User: What chemical problem does this site pose for a binder?

Reply: The target, a periplasmic fimbrial chaperone protein from Enterobacterales, mixes prolines and aromatic rings with a charged arginine and an exposed strand edge. A binder has to cover nonpolar surface while supplying partners for the polar groups. The structures and binding effects described here are predictions and may be mistaken.

User: I have a nanobody to start from, and number both chains sequentially.

Target: MKGTPEDVAGNLRWVETGNKLKVENPTPFYMNLASVTVGGKPITGLEYIPPFADKTLNMPGGTRGDIEWSIITDFGGESHPFHYVLK

Starting nanobody: QVQLQESGGGLVQAGGSLRLSCAASGSIASFNLMDWDRQAPGKQRELVATILKDGAIYYADSVKGRFTISRDNAKNTVYLQMNSLKPEDTAVYYCNARKVDSSGYVEDYWGQGTQVTVSS

Structure prediction before any mutation:
Amino acid sequence: MKGTPEDVAGNLRWVETGNKLKVENPTPFYMNLASVTVGGKPITGLEYIPPFADKTLNMPGGTRGDIEWSIITDFGGESHPFHYVLK
Amino acid sequence: QVQLQESGGGLVQAGGSLRLSCAASGSIASFNLMDWDRQAPGKQRELVATILKDGAIYYADSVKGRFTISRDNAKNTVYLQMNSLKPEDTAVYYCNARKVDSSGYVEDYWGQGTQVTVSS
Repeated sequence: MKGTPEDVAGNLRWVETGNKLKVENPTPFYMNLASVTVGGKPITGLEYIPPFADKTLNMPGGTRGDIEWSIITDFGGESHPFHYVLK
Repeated sequence: QVQLQESGGGLVQAGGSLRLSCAASGSIASFNLMDWDRQAPGKQRELVATILKDGAIYYADSVKGRFTISRDNAKNTVYLQMNSLKPEDTAVYYCNARKVDSSGYVEDYWGQGTQVTVSS
């Protein structure tokens, strides 16, 4: 498959589980998160998600809302943001 | 707007099989991904299986080896073959399709769900 991580970074899937935020990477690319916010609040301890894997990030208690994220591109910069409205 | 409709749910004994279908009212070829989620009473909705636009597939650990996701773009339909069913698979199963627009906005489309009940 050809393409770059940025081409498919919008496919990262976010699942809220208690005080945790799970990110699932259903793509064949390694995804290096540059920024993540939930309801405008930044999430720290960002991780590198391998292909077809998931990672769990800590959310501060009571944090809920739309998720915005970006990745580190192959050129070392930050991608455009992606936006997901939680259901 | 694409509408999704699940079918194929029902009551089945443990060890049995069901095949779920998700029929779309329009073309599914342009969606970035399609998946099956499930939600048991009192629990958070969880991802069960995902198929990407290019055909890559992901399964939750709890269903690996028992469930198979597939799609038929000509029929605008996604399937979930569910084998070796267990009582813990009891849930409403939802079909989801995702688009990502040029501004990075993610749009998910959900079906109304189909009940799967597995009796011991």

The first design mutates the nanobody's Tyr58 to Met. What happens?

Reply: Tyr58, in CDR2, rests against the target's Phe52. The mutation is predicted to improve binding greatly, and this design becomes the template. Methionine keeps Phe52 and adds the target's Thr27 and Pro28, probably because a flexible nonpolar chain follows this surface better than a rigid ring.

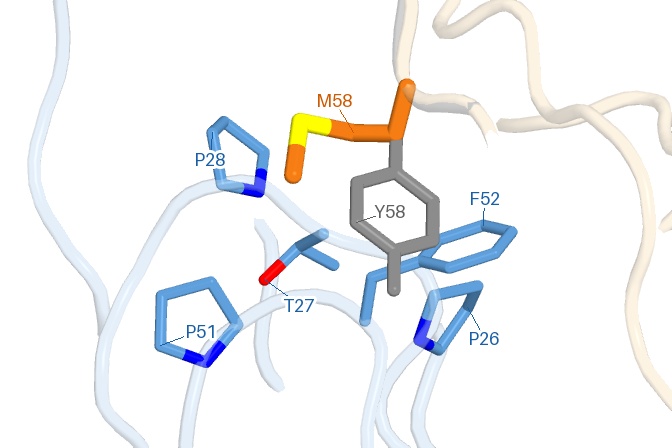
Tyr58 to Met near Thr27, Pro28 and Phe52, with the old side chain gray, the new one orange and target residues blue. These views use one predicted model apiece and draw its polar contacts as dashes; some don't hold up in repeat predictions, and the text doesn't count them.

User: What about Met58 to Trp?

Reply: Met58 spans the target's Thr27, Pro28 and Phe52. Tryptophan is predicted to destabilize the complex severely. It keeps only Phe52, and the nanobody's Leu47 and Thr50 lose contacts too, suggesting that its bulk displaces the neighbors.

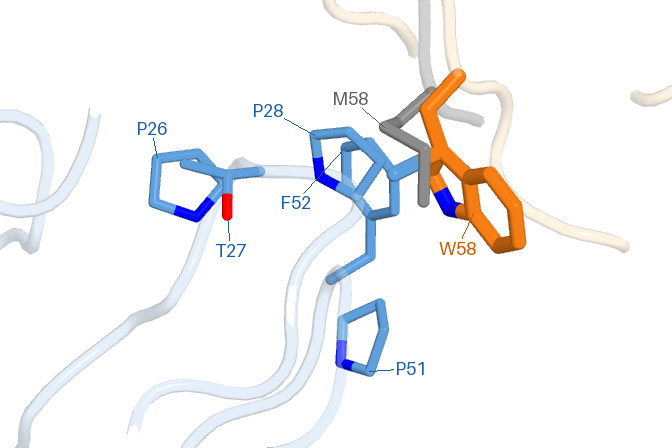
Met58 to Trp, with the target's Thr27, Pro28 and Phe52.

User: And Met58 to Phe together with Val100 to His?

Reply: Met58 covers that same patch, while Val100, in CDR3, meets the target's Gly10 and Phe82. The pair is predicted to impair binding. Phe58 trades the target's Thr27 for Met1, and His100 loses Phe82. Either could be responsible.

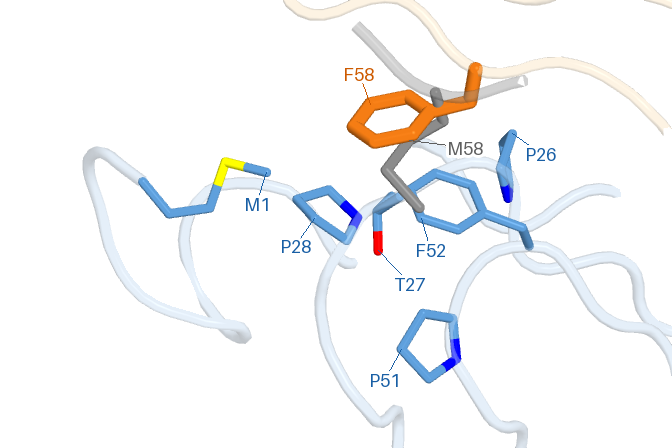
Met58 to Phe, with the target's Met1, Pro28 and Phe52.

User: How does Met58 to Asn fare?

Reply: Replacing the methionine that lies across Thr27, Pro28 and Phe52 is predicted to destabilize the complex. Asparagine reaches only Phe52 and is probably too short and polar for the patch.

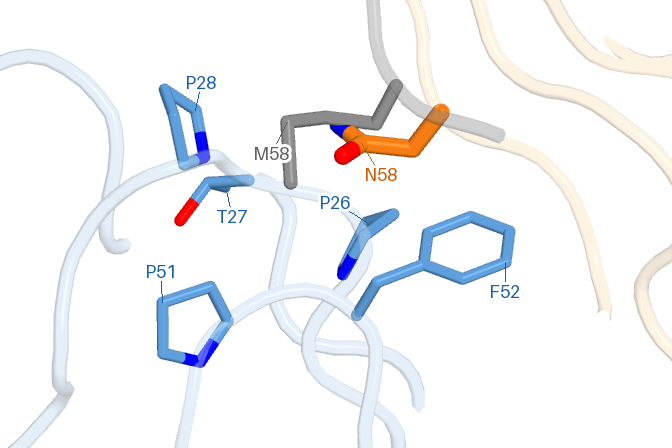
Met58 to Asn, with the target's Thr27, Pro28 and Phe52.

User: Suppose Leu33 goes to Thr and Met58 to Phe?

Reply: Leu33, in CDR1, touches the target's Asn11 and Pro26, and Met58 holds its usual patch. Together the mutations are predicted to impair binding badly. Thr33 loses Pro26 and Phe58 loses Thr27, so thinner coverage of that target loop may be the cause, though their shares cannot be separated.

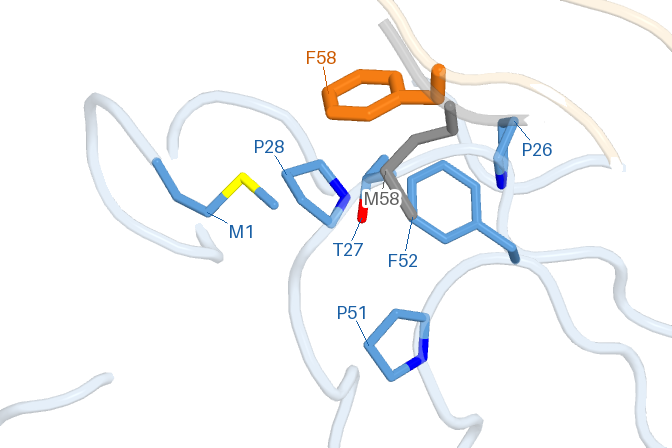
Met58 to Phe, with the target's Pro26, Thr27, Pro28 and Phe52.

User: What does Tyr59 to Phe do?

Reply: Tyr59, in CDR2, only grazes the target's Phe52. Removing its hydroxyl is predicted to stabilize the complex, and the template now carries Met58 and Phe59. The new ring is just as peripheral, so the effect seems indirect. The nanobody's Asn32 and Thr50 gain hydrogen bonds to the target backbone at Asp7 and Pro26, respectively, although Met58 slips off Thr27.

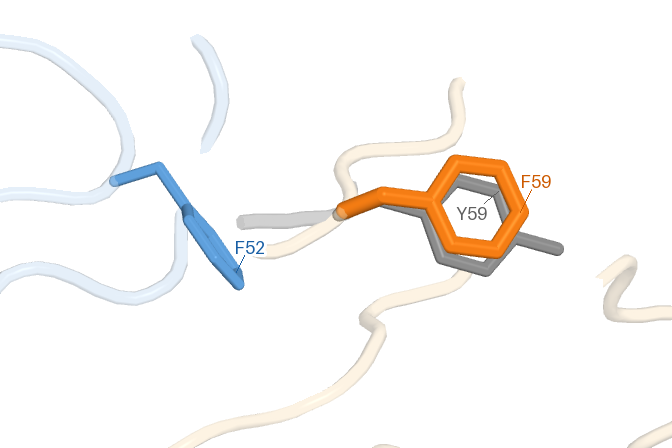
Tyr59 to Phe, with the target's Phe52.

User: And Ser103 to Arg?

Reply: Ser103, in CDR3, sits at the fringe of the target's Pro81 and His83. The mutation is predicted to leave binding essentially unchanged, so serine stays. Arginine hardly reaches them either, and probably faces solvent.

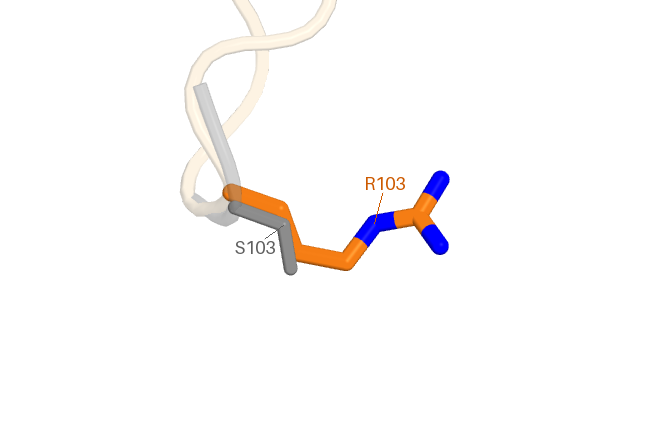
Ser103 to Arg, with no target residue close enough to draw.

User: What if Val100 goes to Leu?

Reply: In this template Val100 leans on the target's Phe82. Leucine is predicted to destabilize the complex markedly. It keeps Phe82 and adds Gly10, but the backbone bonds from Asn32 and Thr50 vanish, and the nanobody's Arg98 nears the target's like-charged Arg13. The extra length may shift the whole nanobody.

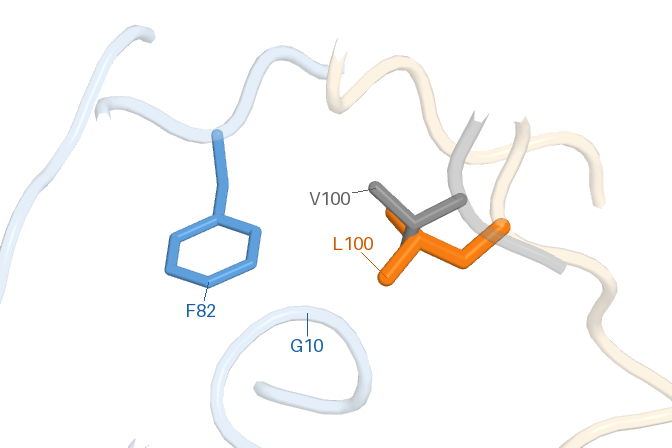
Val100 to Leu, with the target's Gly10 and Phe82.

User: How about Asn32 to Asp?

Reply: Asn32, in CDR1, hydrogen-bonds to the backbone of the target's Asp7. This mutation is predicted to impair binding. Aspartate loses that bond and merely brushes Asn11, plausibly because a carboxylate cannot donate a hydrogen bond as the amide does.

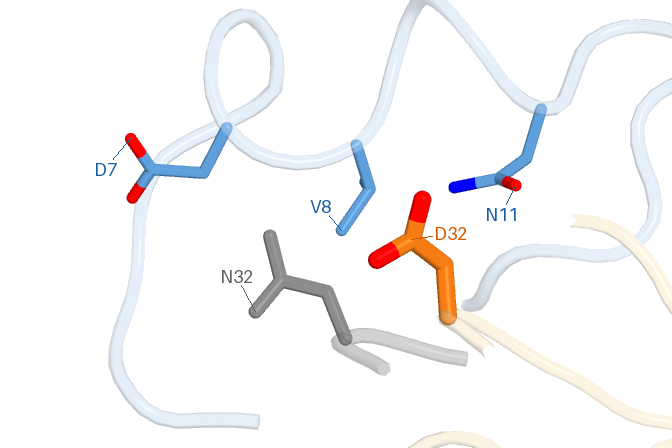
Asn32 to Asp, with the target's Asp7, Val8 and Asn11.

User: And Thr50 to Ile?

Reply: Thr50, in CDR2, hydrogen-bonds to the backbone of the target's Pro26. Isoleucine is predicted to destabilize the complex. It touches Pro26, Thr27, Pro28 and Phe52, but that broader contact apparently fails to make up for the missing hydroxyl.

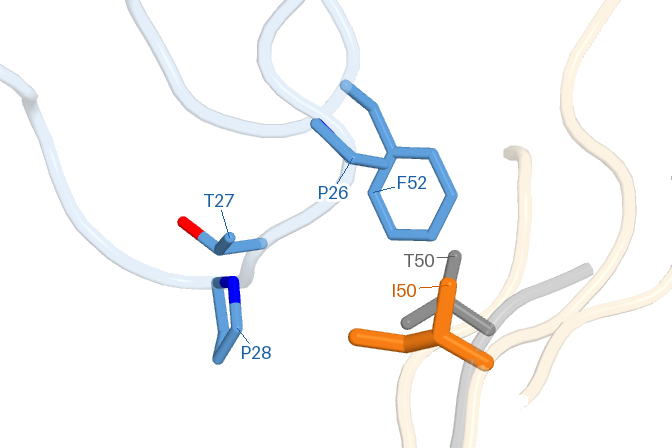
Thr50 to Ile, with the target's Pro26, Thr27, Pro28 and Phe52.

User: What about Leu33 to Thr alone?

Reply: Leu33 now lies against the target's Asn11, Pro26 and Thr27. Threonine is predicted to impair binding. It retains only Asn11, and the backbone bonds from Asn32 and Thr50 disappear. Its branch close to the main chain may sit awkwardly here.

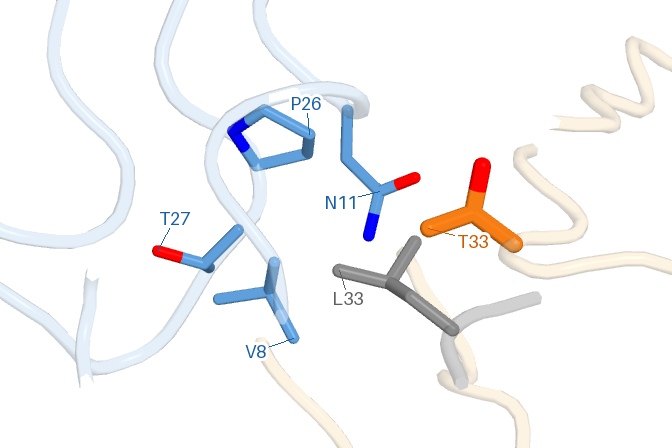
Leu33 to Thr, with the target's Asn11, Pro26 and Thr27.

User: What follows from Leu33 to Gln with Met58 to Gln?

Reply: Leu33 has those same partners, and Met58 contacts the target's Pro28, Pro51 and Phe52. This design is predicted to destabilize the complex strongly. Gln33 gains a hydrogen bond to Asn11 but loses Thr27, while Gln58 loses Pro51. Burying amides against nonpolar surface may be costly, though neither mutation is isolated.

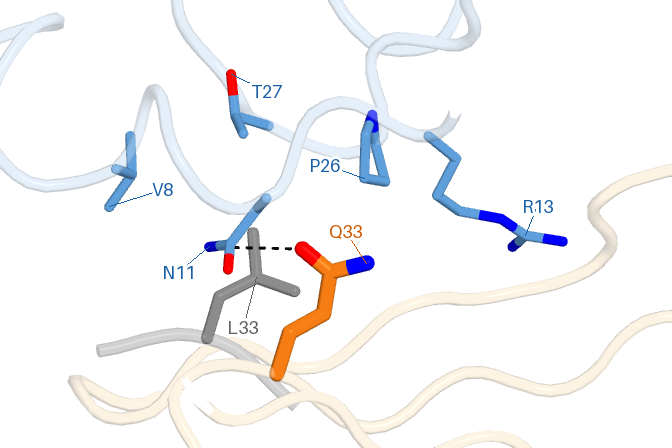
Leu33 to Gln, with the target's Asn11, Pro26 and Thr27.

User: How does Tyr105 to Phe turn out?

Reply: Tyr105, in CDR3, lies along the target's His83 and Val85. Dropping this hydroxyl is predicted to impair binding. Phenylalanine keeps both partners, so local contacts do not explain the result, though the distant backbone bonds from Asn32 and Thr50 are lost.

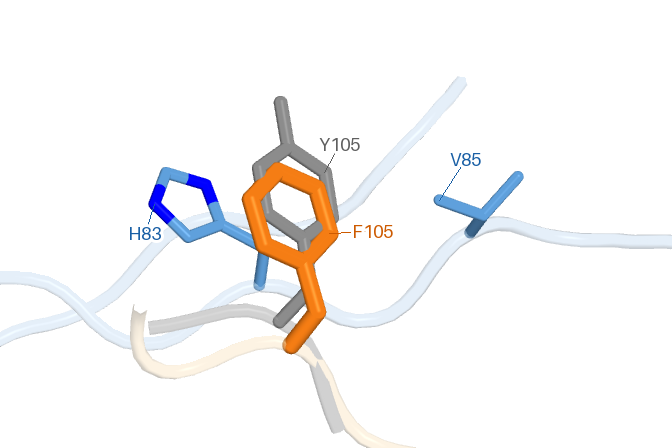
Tyr105 to Phe, with the target's His83 and Val85.

User: And Val106 to Leu?

Reply: Val106, in CDR3, nestles among the target's Gly10, Trp69, His83 and Tyr84, and its backbone pairs with His83. Leucine is predicted to impair binding severely. The backbone bond survives, but the side chain keeps only Tyr84. Valine's compact, strand-friendly shape probably fits this niche better.

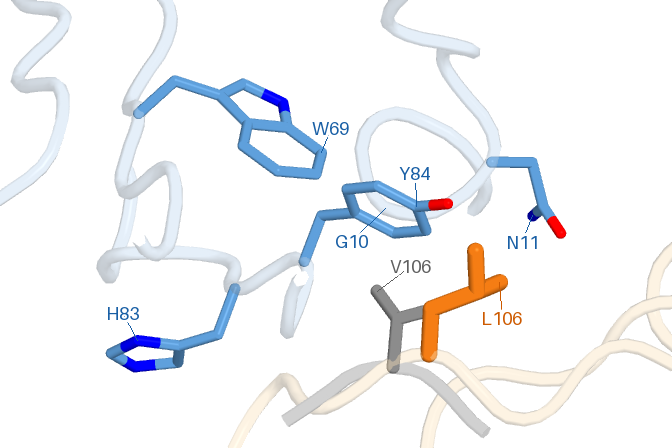
Val106 to Leu, with the target's Gly10, Trp69, His83 and Tyr84.

User: What does Leu33 to Ile do?

Reply: Exchanging the leucine beside the target's Asn11, Pro26 and Thr27 for its isomer is predicted to destabilize the complex. Isoleucine loses Thr27, and Arg98 loses its bond to the target's Gly10 backbone. As with threonine, branching at the beta carbon may be the difficulty.

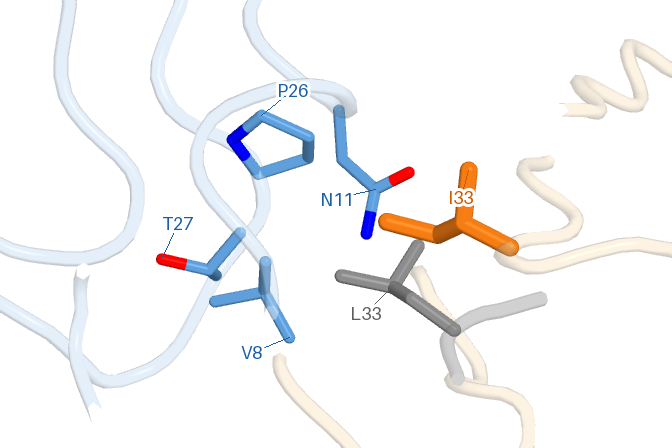
Leu33 to Ile, with the target's Asn11, Pro26 and Thr27.

User: And Asn32 to Asp together with Leu33 to Ala?

Reply: Asn32 bonds to the target's Asp7 backbone, and Leu33 touches Asn11, Pro26 and Thr27. The combination is predicted to improve binding, and it becomes the template. Both new residues only skim Asn11. In CDR2, Leu52 moves from the target's Pro28 to Thr27, Asp54 reaches Met1, and Thr50 trades its hydrogen bond for simple contact with Pro26.

Since Asp32 alone is unfavorable, alanine appears to make the difference, at least beside aspartate. A small, unbranched residue may let CDR2 settle differently, but the contacts do not establish this.

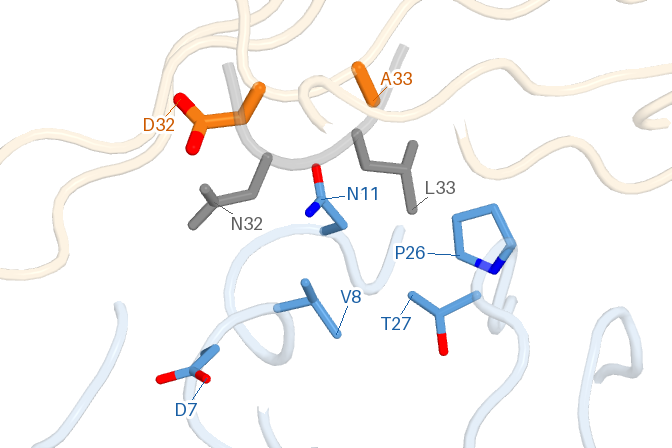
Asn32 to Asp and Leu33 to Ala, with the target's Asp7, Asn11, Pro26 and Thr27.

User: Which design is best overall?

Reply: This last one, carrying Asp32, Ala33, Met58 and Phe59. It is predicted to bind far better than the starting nanobody, and its interface is modelled with confidence.

Final nanobody: QVQLQESGGGLVQAGGSLRLSCAASGSIASFDAMDWDRQAPGKQRELVATILKDGAIMFADSVKGRFTISRDNAKNTVYLQMNSLKPEDTAVYYCNARKVDSSGYVEDYWGQGTQVTVSS

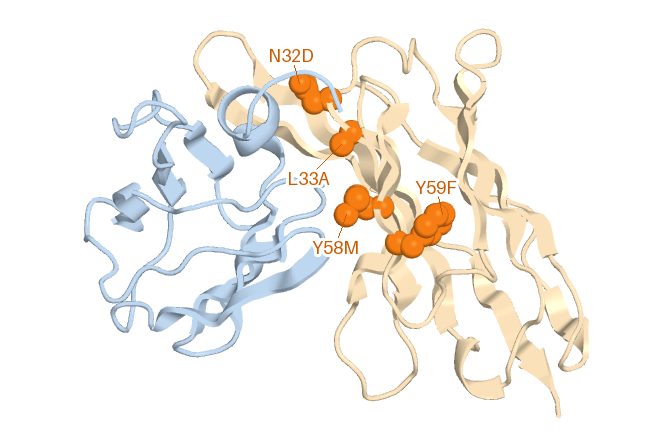
The final complex, target pale blue and nanobody pale orange, with side chains that differ from the start as orange spheres.

User: So what does this target want from a binder?

Reply: The predictions favor a flexible, nonpolar methionine at 58 over the target's Thr27, Pro28, Pro51 and Phe52, with phenylalanine at 59 and threonine at 50. In CDR3 they favor compact valines at 100 and 106 against the target's Phe82, Trp69 and Tyr84, and tyrosine at 105, while Gly104 and Val106 pair with the target's His83 backbone. At 33, alanine is favored when accompanied by Asp32.

Charged partners complete the modelled interface, although no mutation tests them. The nanobody's Asp35 and Asp37 form salt bridges with the target's Arg13, and Glu107 and Asp108 do so with Lys87.

The predictions argue against bulky rings or short polar residues at 58, beta-branched residues at 33, leucine at 100 or 106, isoleucine at 50, and Asp32 on its own. Here they favor side chains whose shape suits their neighbors over those that simply touch more of the target.